# A minibinder for a Paraburkholderia DUF3892 protein

The binder covers a patch formed by the target's N-terminal segment, a nearby loop and parts of its strands. The target is a DUF3892 domain-containing protein from Paraburkholderia, and the binder has 75 residues. All structures and binding effects here are computed, not measured.

Target: MEDRWADYLIYEARFDATQTRIIRLRLAIDNGIAVDESGEYLRQDVVSAIKSGSTFATVFQDPGTGDWTFGHQVFLAAVNGVEYVKIGESASEKDDLGDTPSF

Starting binder: NNDYFGEGGEENAARERRILRRLLPRASEAEIERVFERLARNSFFAERIRRAFARGDEARVDALTDRYLDAHGLR

Structure prediction before any mutation:
């Protein structure tokens, strides 16, 4: 079992006005012993990375302590022939990262 | 709780406290205990430290503990 939660950790997300499509994600890197470097990425970059075998998970950071906790693994799911970025088995026709904070 | 350290948890807790005393040589025993308890509740570090103990990977336990202290400004 790997010590990392995923290759990349999503800690904040920006959705479009209808809350159906991810526009931009804030990512950190799980290097096995630390959560390092963060940046902003477009939806297409994350979708490409998932298709290339990189793993993604949502995480939450306690604002008081700075502690990180695991949220959910992230995957691509097709709903009515369209790919969505999801953390669960929702059949909704939208991206879904649960309670991941906005920015 | 006991699941944090798994089997041999009391020994692993004692080993982790010794590492903390070494890395924080000016800290009181009360301060060491507070840092240990906070570390034990940090799922990122505690899970990985527990696995490193289970594998006997002492160098990794040291590295994870060191990174935890740096990440939280505790030294």
């Amino acid at each position: 079992m790997e010590d990392r939660w995923a290759d990349y950790l999503i800690y904040e997300a920006r959705f479009d006005a209808t809350q159906t499509r991810i526009i931009r994600l804030r990512l950190a890197i799980d290097n096995g012993i630390a959560v390092d470097e963060s940046g902003e990425y477009l939806r297409q970059d994350v979708v490409s990375a998932i298709k290339s075998g990189s793993t993604f998970a949502t995480v939450f950071q306690d604002p008081g302590t700075g502690d990180w906790t695991f949220g959910h693994q992230v995957f691509l799911a097709a709903v009515n022939g369209v790919e969505y970025v999801k953390i669960g088995e929702s059949a909704s026709e939208k991206d879904d990262l649960g309670d991941t904070p906005s920015f | 709780n006991n699941d944090y350290f798994g089997e041999g948890g009391e020994e692993n807790a004692a080993r982790e406290r010794r590492i903390l005393r070494r890395l924080l040589p000016r800290a009181s025993e009360a301060e060491i205990e507070r840092v240990f308890e906070r570390l034990a509740r940090n799922s990122f570090f505690a899970e990985r430290i527990r696995r490193a103990f289970a594998r006997g990977d002492e160098a990794r336990v040291d590295a994870l503990t060191d990174r935890y202290l740096d990440a939280h400004g505790l030294r």

Each design mutates the template, meaning the best binder so far.

## H72F

Does H72F gain or lose predicted affinity? It loses heavily. His72, on binder helix 4, hydrogen-bonds to target Asp67. Phenylalanine cannot make that bond, which may contribute, and the variant has no reliable placement on the target.

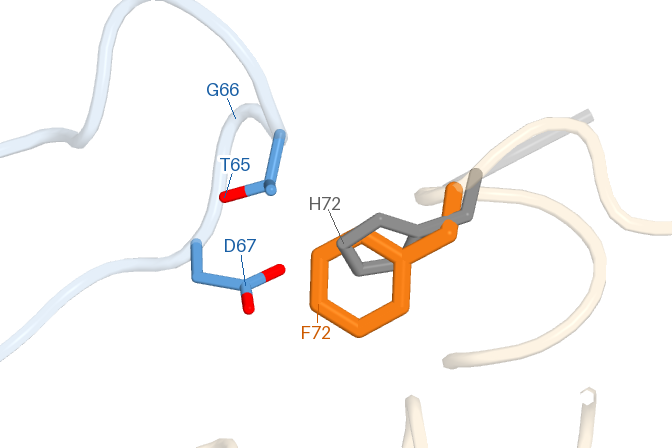
H72F overlaid on the template's pose near target Asp67, with the old side chain gray, the new one orange and target residues blue. Each close-up shows one of several predicted models, with close polar atoms joined by dashes; the description keeps to bonds found in a majority of the models.

## F45S + L64V

Keep or cut F45S + L64V? Keep: predicted binding improves, and this becomes the template. On helix 3, Phe45 only grazes target Ile33, and serine makes no lasting contact. On helix 4, Val64 rests against Ile33 as leucine did. Binder Ala63 now joins it, while Arg60 loses its hydrogen bond to the target's Gly32 backbone. Smaller side chains may let the helices settle around Ile33, but neither mutation can be credited separately.

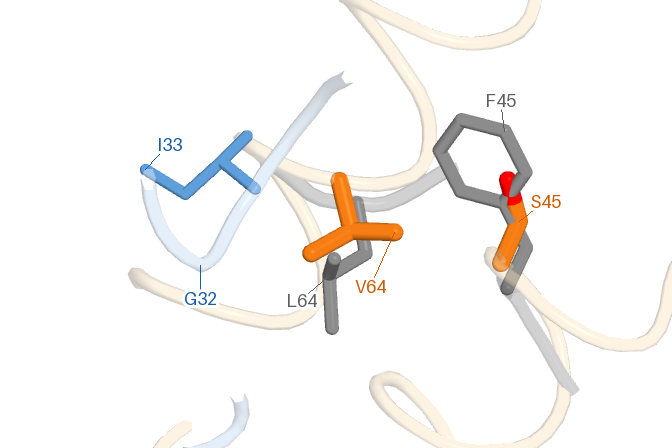
F45S + L64V beside target Gly32 and Ile33.

## F44R

Does predicted binding rise after F44R? No, it falls steeply. Phe44, on helix 3, lies against target Trp5, Asp30, Ile33, Ala34 and Val35. With arginine, no dependable complex emerges. Despite the aspartate, this largely nonpolar site probably suits a flexible, charged side chain poorly.

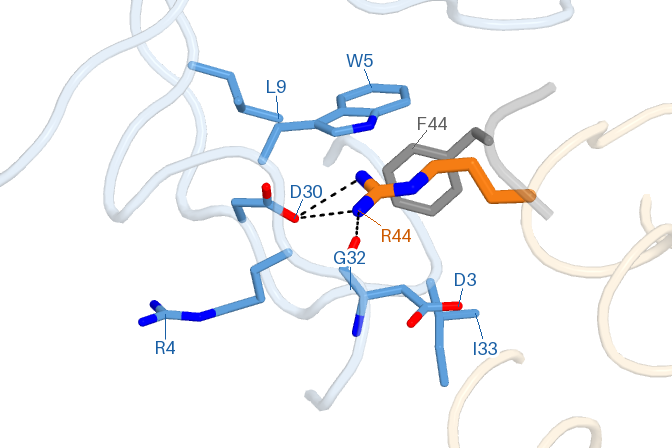
F44R among target Trp5, Asp30 and Ile33.

## R38N + R55K

Is R38N + R55K expected to outperform the template? No, it falls far short. Arg38, on helix 2, hydrogen-bonds to the target's Thr65 backbone, and Arg55, on helix 3, forms a salt bridge with target Asp3. Lysine keeps the charge, but both replacements have less reach. The binding position becomes uncertain, and either could be responsible.

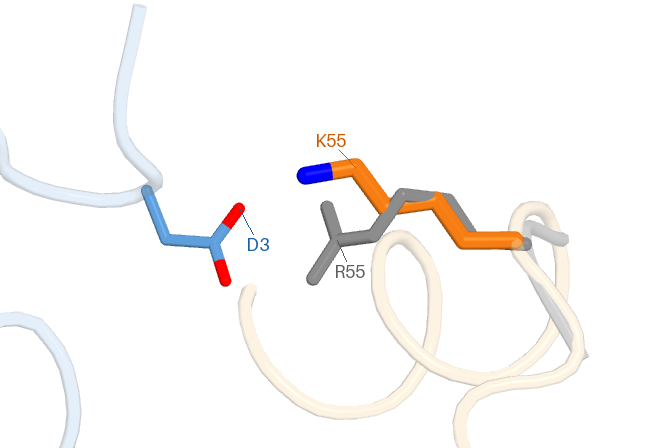
R55K overlaid on the template's pose near target Asp3.

## F44L + H72N

Is F44L + H72N an upgrade? It is a large predicted downgrade. Leucine is hydrophobic but lacks Phe44's flat ring, and asparagine may not reproduce His72's bond to target Asp67. The model cannot place this variant convincingly, and the two effects cannot be separated.

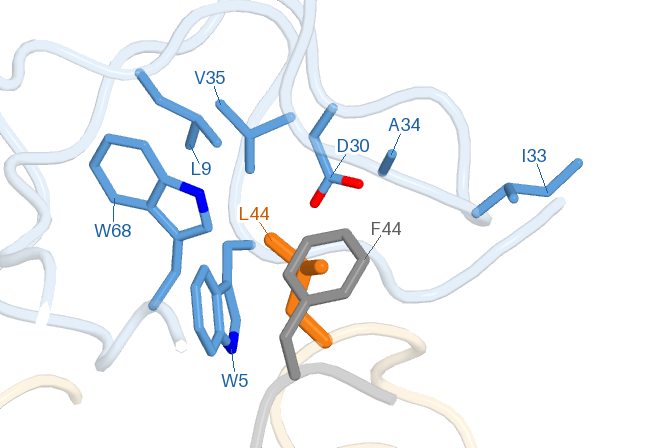
F44L among target Trp5, Ile33 and Val35.

## F44I

Would F44I mature affinity? No, predicted affinity erodes sharply, leaving no trustworthy pose. Isoleucine branches near the backbone and probably cannot span the target surface from Trp5 to Val35 as the ring does. Hydrophobicity alone appears insufficient.

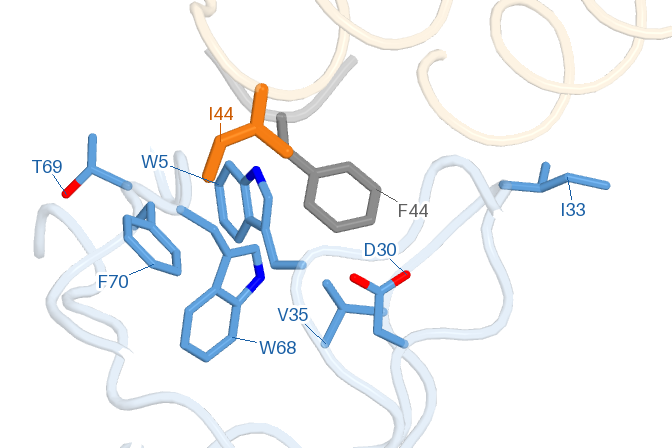
F44I overlaid on the template's pose near target Trp5, Ile33 and Val35.

## R48L

Is affinity predicted to go up or down with R48L? Far down, and the pose becomes unreliable. Arg48, on helix 3, lies against target Asp3, hydrogen-bonds to the Asp3 and Gly32 backbones and forms a salt bridge with Asp30. Leucine gives up those polar links, and its short, branched shape may offer little in return.

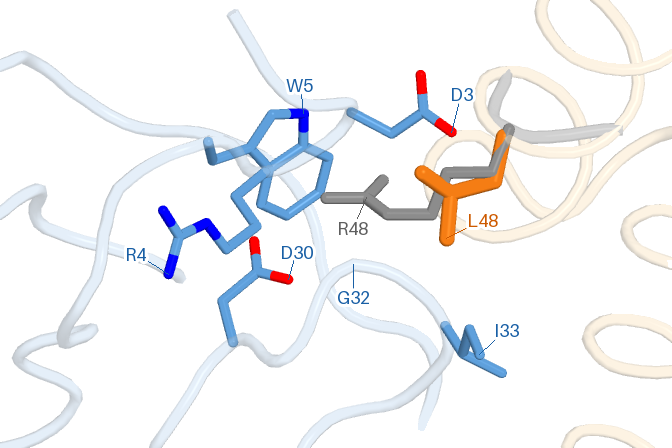
R48L overlaid on the template's pose near target Asp3, Asp30 and Gly32.

## A46E + R67Y

What is the call on A46E + R67Y? Cut: predicted binding is far worse, with no settled pose. Ala46, on helix 3, has no regular target contact. Arg67, on helix 4, covers target Ile33 and Ala34 and pairs with Asp36. Together the mutations remove a positive charge and add a negative one, plausibly a poor trade against an acidic target.

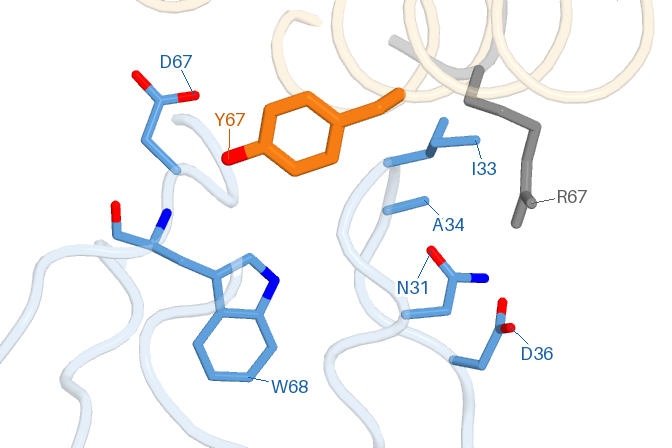
R67Y overlaid on the template's pose near target Ile33, Ala34 and Asp36.

## R55M

Does R55M raise computed binding? No, it drops a long way, and the binder's placement is unclear. Methionine is long, like arginine, but cannot form the salt bridge with target Asp3. This position seems to prefer a polar tip.

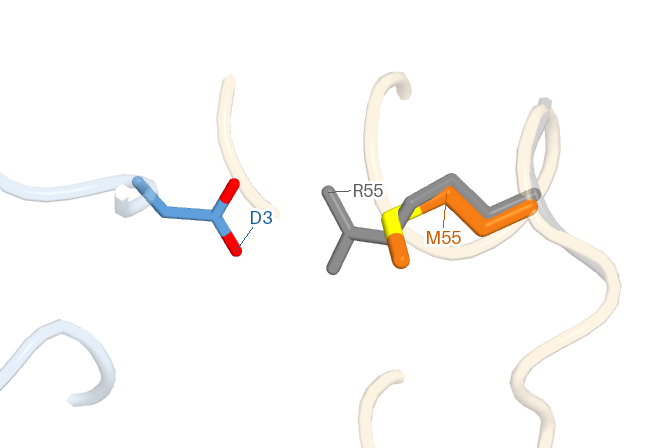
R55M overlaid on the template's pose near target Asp3.

## E47D + R55Q

Does E47D + R55Q beat the template? No, it is predicted to bind less well. On helix 3, Glu47 hydrogen-bonds to target Trp5, whereas the shorter aspartate holds no steady contact. Gln55 merely brushes target Asp3, where arginine made a salt bridge. Either loss could explain the decline.

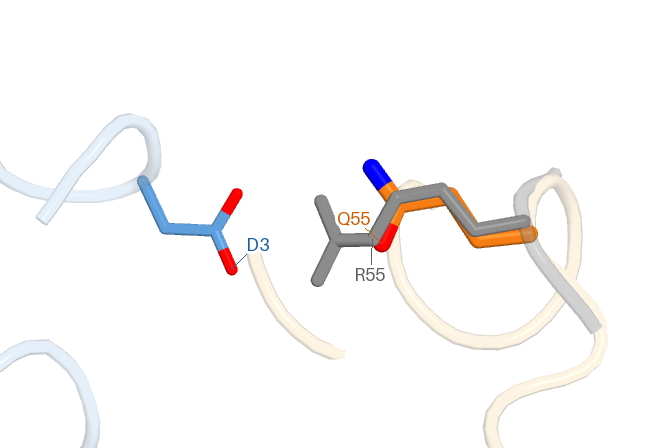
R55Q beside target Asp3.

## F44N

Is F44N a step up? It is a big step down in predicted binding, with no credible pose. Small, polar asparagine probably leaves bare much of the target surface that Phe44 covers at Trp5, Ile33 and Val35.

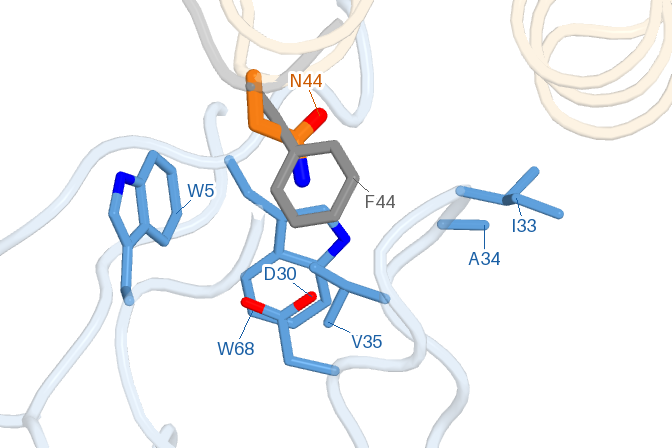
F44N among target Trp5, Ile33 and Val35.

## F44Y

Would F44Y count as affinity maturation? Yes, predicted affinity improves, and this is the new template. Tyr44 keeps the ring's contacts and adds hydrogen bonds to target Asp30 and the backbones of Gly32, Ile33 and Ala34. The added hydroxyl probably suits the polar rim of this hydrophobic site.

Neighboring binder residues adjust. Arg48 gives up its bonds to target Asp30 and Gly32 and leans on Trp5, Glu47 loses its bond to Trp5, and Arg60 regains its bond to Gly32.

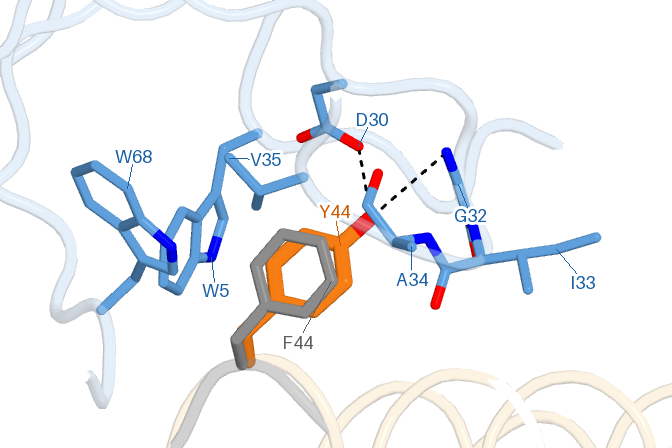
F44Y among target Trp5, Asp30 and Gly32 through Val35.

## N42A + Y44R

Does N42A + Y44R gain or lose affinity? It is predicted to lose a great deal, and its pose is doubtful. Asn42, in a binder loop, hydrogen-bonds to target Asp67, which alanine's side chain cannot do. Arginine has already fared badly alone at 44, so losing the ring may be explanation enough.

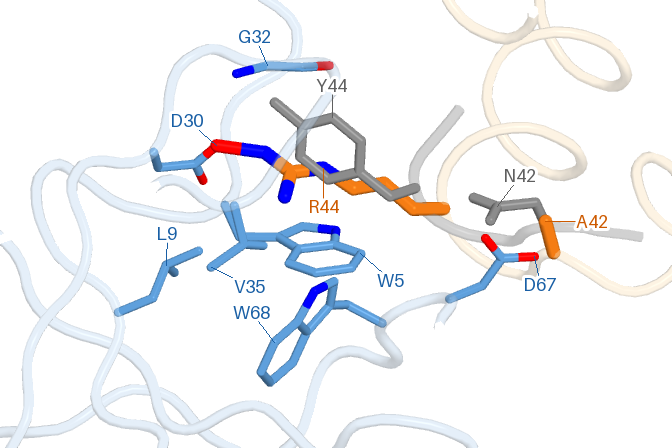
N42A + Y44R near target Trp5, Asp30 and Asp67.

## Y44R + V64L

Should Y44R + V64L stay or go? Go: computed binding is much worse, without a well-defined pose. Leucine at 64 contacted target Ile33 in the starting binder, so suspicion falls mainly on arginine displacing Tyr44's ring and hydroxyl.

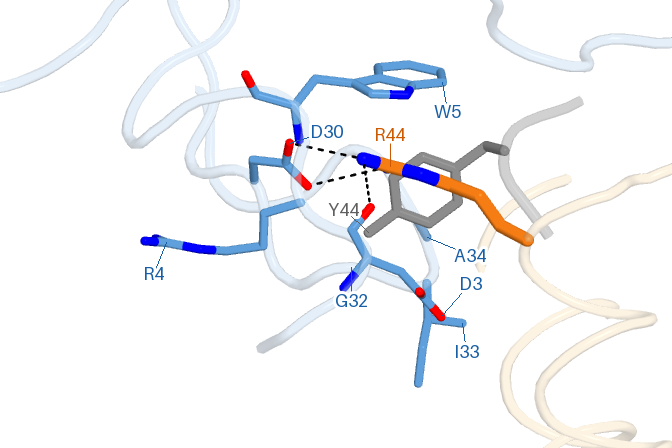
Y44R near target Trp5, Asp30 and Ile33.

## R38H + Y44M

Does binding rise with R38H + Y44M? No, it plunges in the prediction, and the binder is not reliably placed. Histidine may not reach the target's Thr65 backbone as Arg38 does, and methionine has neither ring nor hydroxyl for the site between target Trp5 and Asp30. Both may contribute.

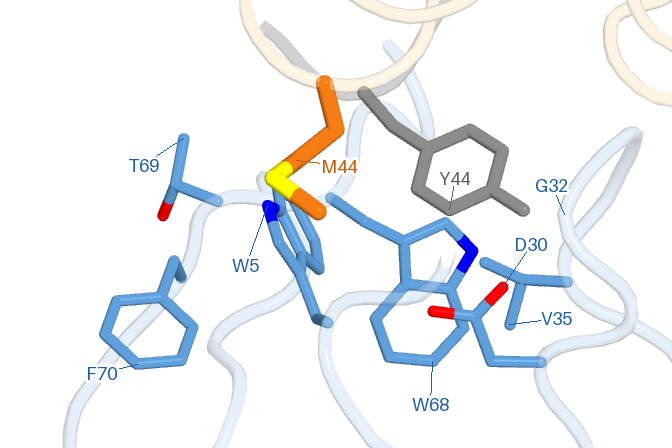
Y44M overlaid on the template's pose near target Trp5, Asp30 and Val35.

## R48M + R60K

Does R48M + R60K outperform the template? Yes, it is predicted to bind better and becomes the template. Met48 gives up arginine's contacts with target Asp3 and nestles against Arg4, Trp5 and Gly32. On helix 4, Lys60 trades a salt bridge with Asp3 for a bond to its backbone, keeps the Gly32 bond and rests on Gly32 and Ile33.

Binder Arg51 now engages target Met1 and the Arg4 backbone. Arg55 touches Asp3 without a salt bridge, and the bonds from Tyr44 to target Ala34 and from His72 to target Asp67 disappear, so none of these three links is indispensable here. A closer fit along the target's N-terminus may explain the gain, which belongs to the pair.

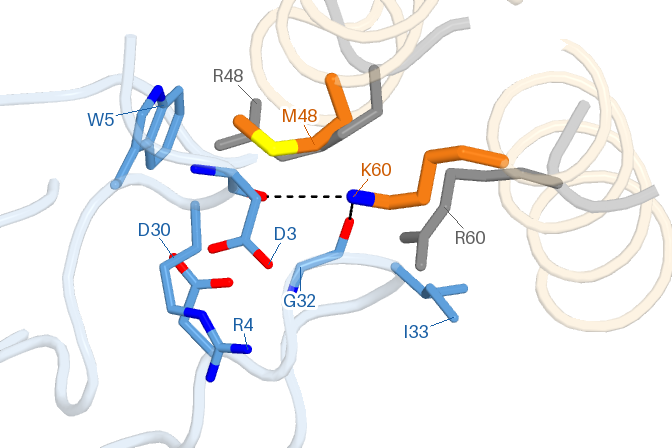
R48M + R60K near target Asp3, Arg4, Trp5 and Gly32.

## Y44L

Is Y44L an upgrade? No, it is a severe predicted downgrade with an uncertain pose. Leucine cannot supply tyrosine's hydrogen bonds to target Asp30 and the Gly32 and Ile33 backbones, and it probably covers Trp5 less well.

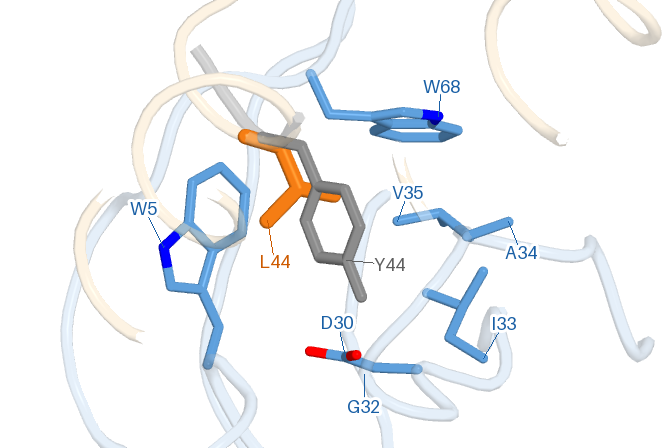
Y44L overlaid on the template's pose near target Trp5, Asp30 and Ile33.

## N42A + M48R

Would N42A + M48R mature affinity? No, modelled affinity erodes badly, and no convincing pose remains. Alanine removes Asn42's bond to target Asp67, while arginine replaces the methionine beside target Arg4 and Trp5. Earlier templates accommodate Arg48, which hints that Asn42 matters, but those have Arg60 rather than lysine, and N42A is never tested alone.

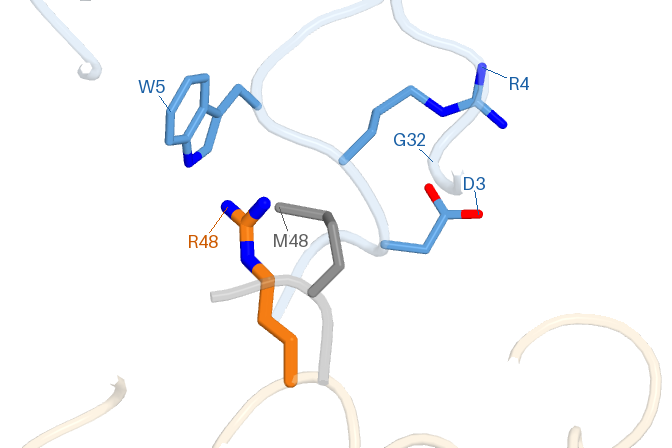
M48R overlaid on the template's pose near target Arg4, Trp5 and Gly32.

## What the target wants

The best design overall is the R48M + R60K template, which also carries F45S, L64V and F44Y. It is predicted to bind far better than the starting binder, with a confidently modelled interface.

Final binder: NNDYFGEGGEENAARERRILRRLLPRASEAEIERVFERLARNSYSAEMIRRAFARGDEAKVDAVTDRYLDAHGLR

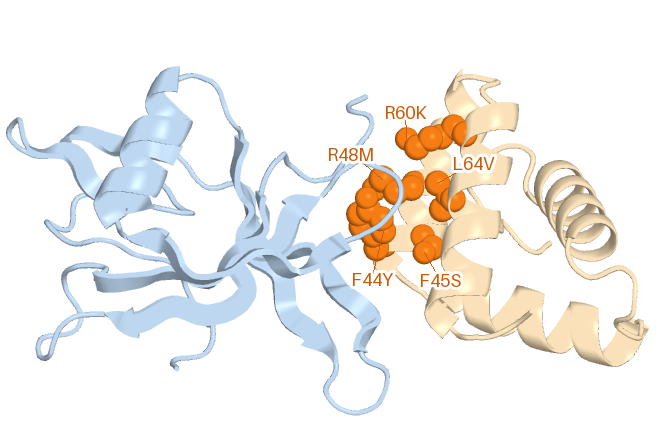
The final complex, with the target pale blue, the binder pale orange and side chains that differ from the start as orange spheres.

Above all, the predictions favor an aromatic ring at binder position 44, preferably tyrosine, which covers target Trp5 and Ile33 through Val35 while bonding to Asp30 and the loop backbone. They favor a long, unbranched side chain at 48, with methionine doing best in partnership with Lys60. Binder Ala63, Val64 and Arg67 surround target Ile33, and Arg50, Arg51 and Arg55 hold the target's N-terminus. Asn42, facing target Asp67, looks worth keeping, as do Arg38 and Arg67, though all three are changed only in pairs.

The predictions argue against nonaromatic residues at 44, and against leucine at 48, methionine at 55 and phenylalanine at 72, each of which trades a polar side chain for a nonpolar one and fares badly on its own.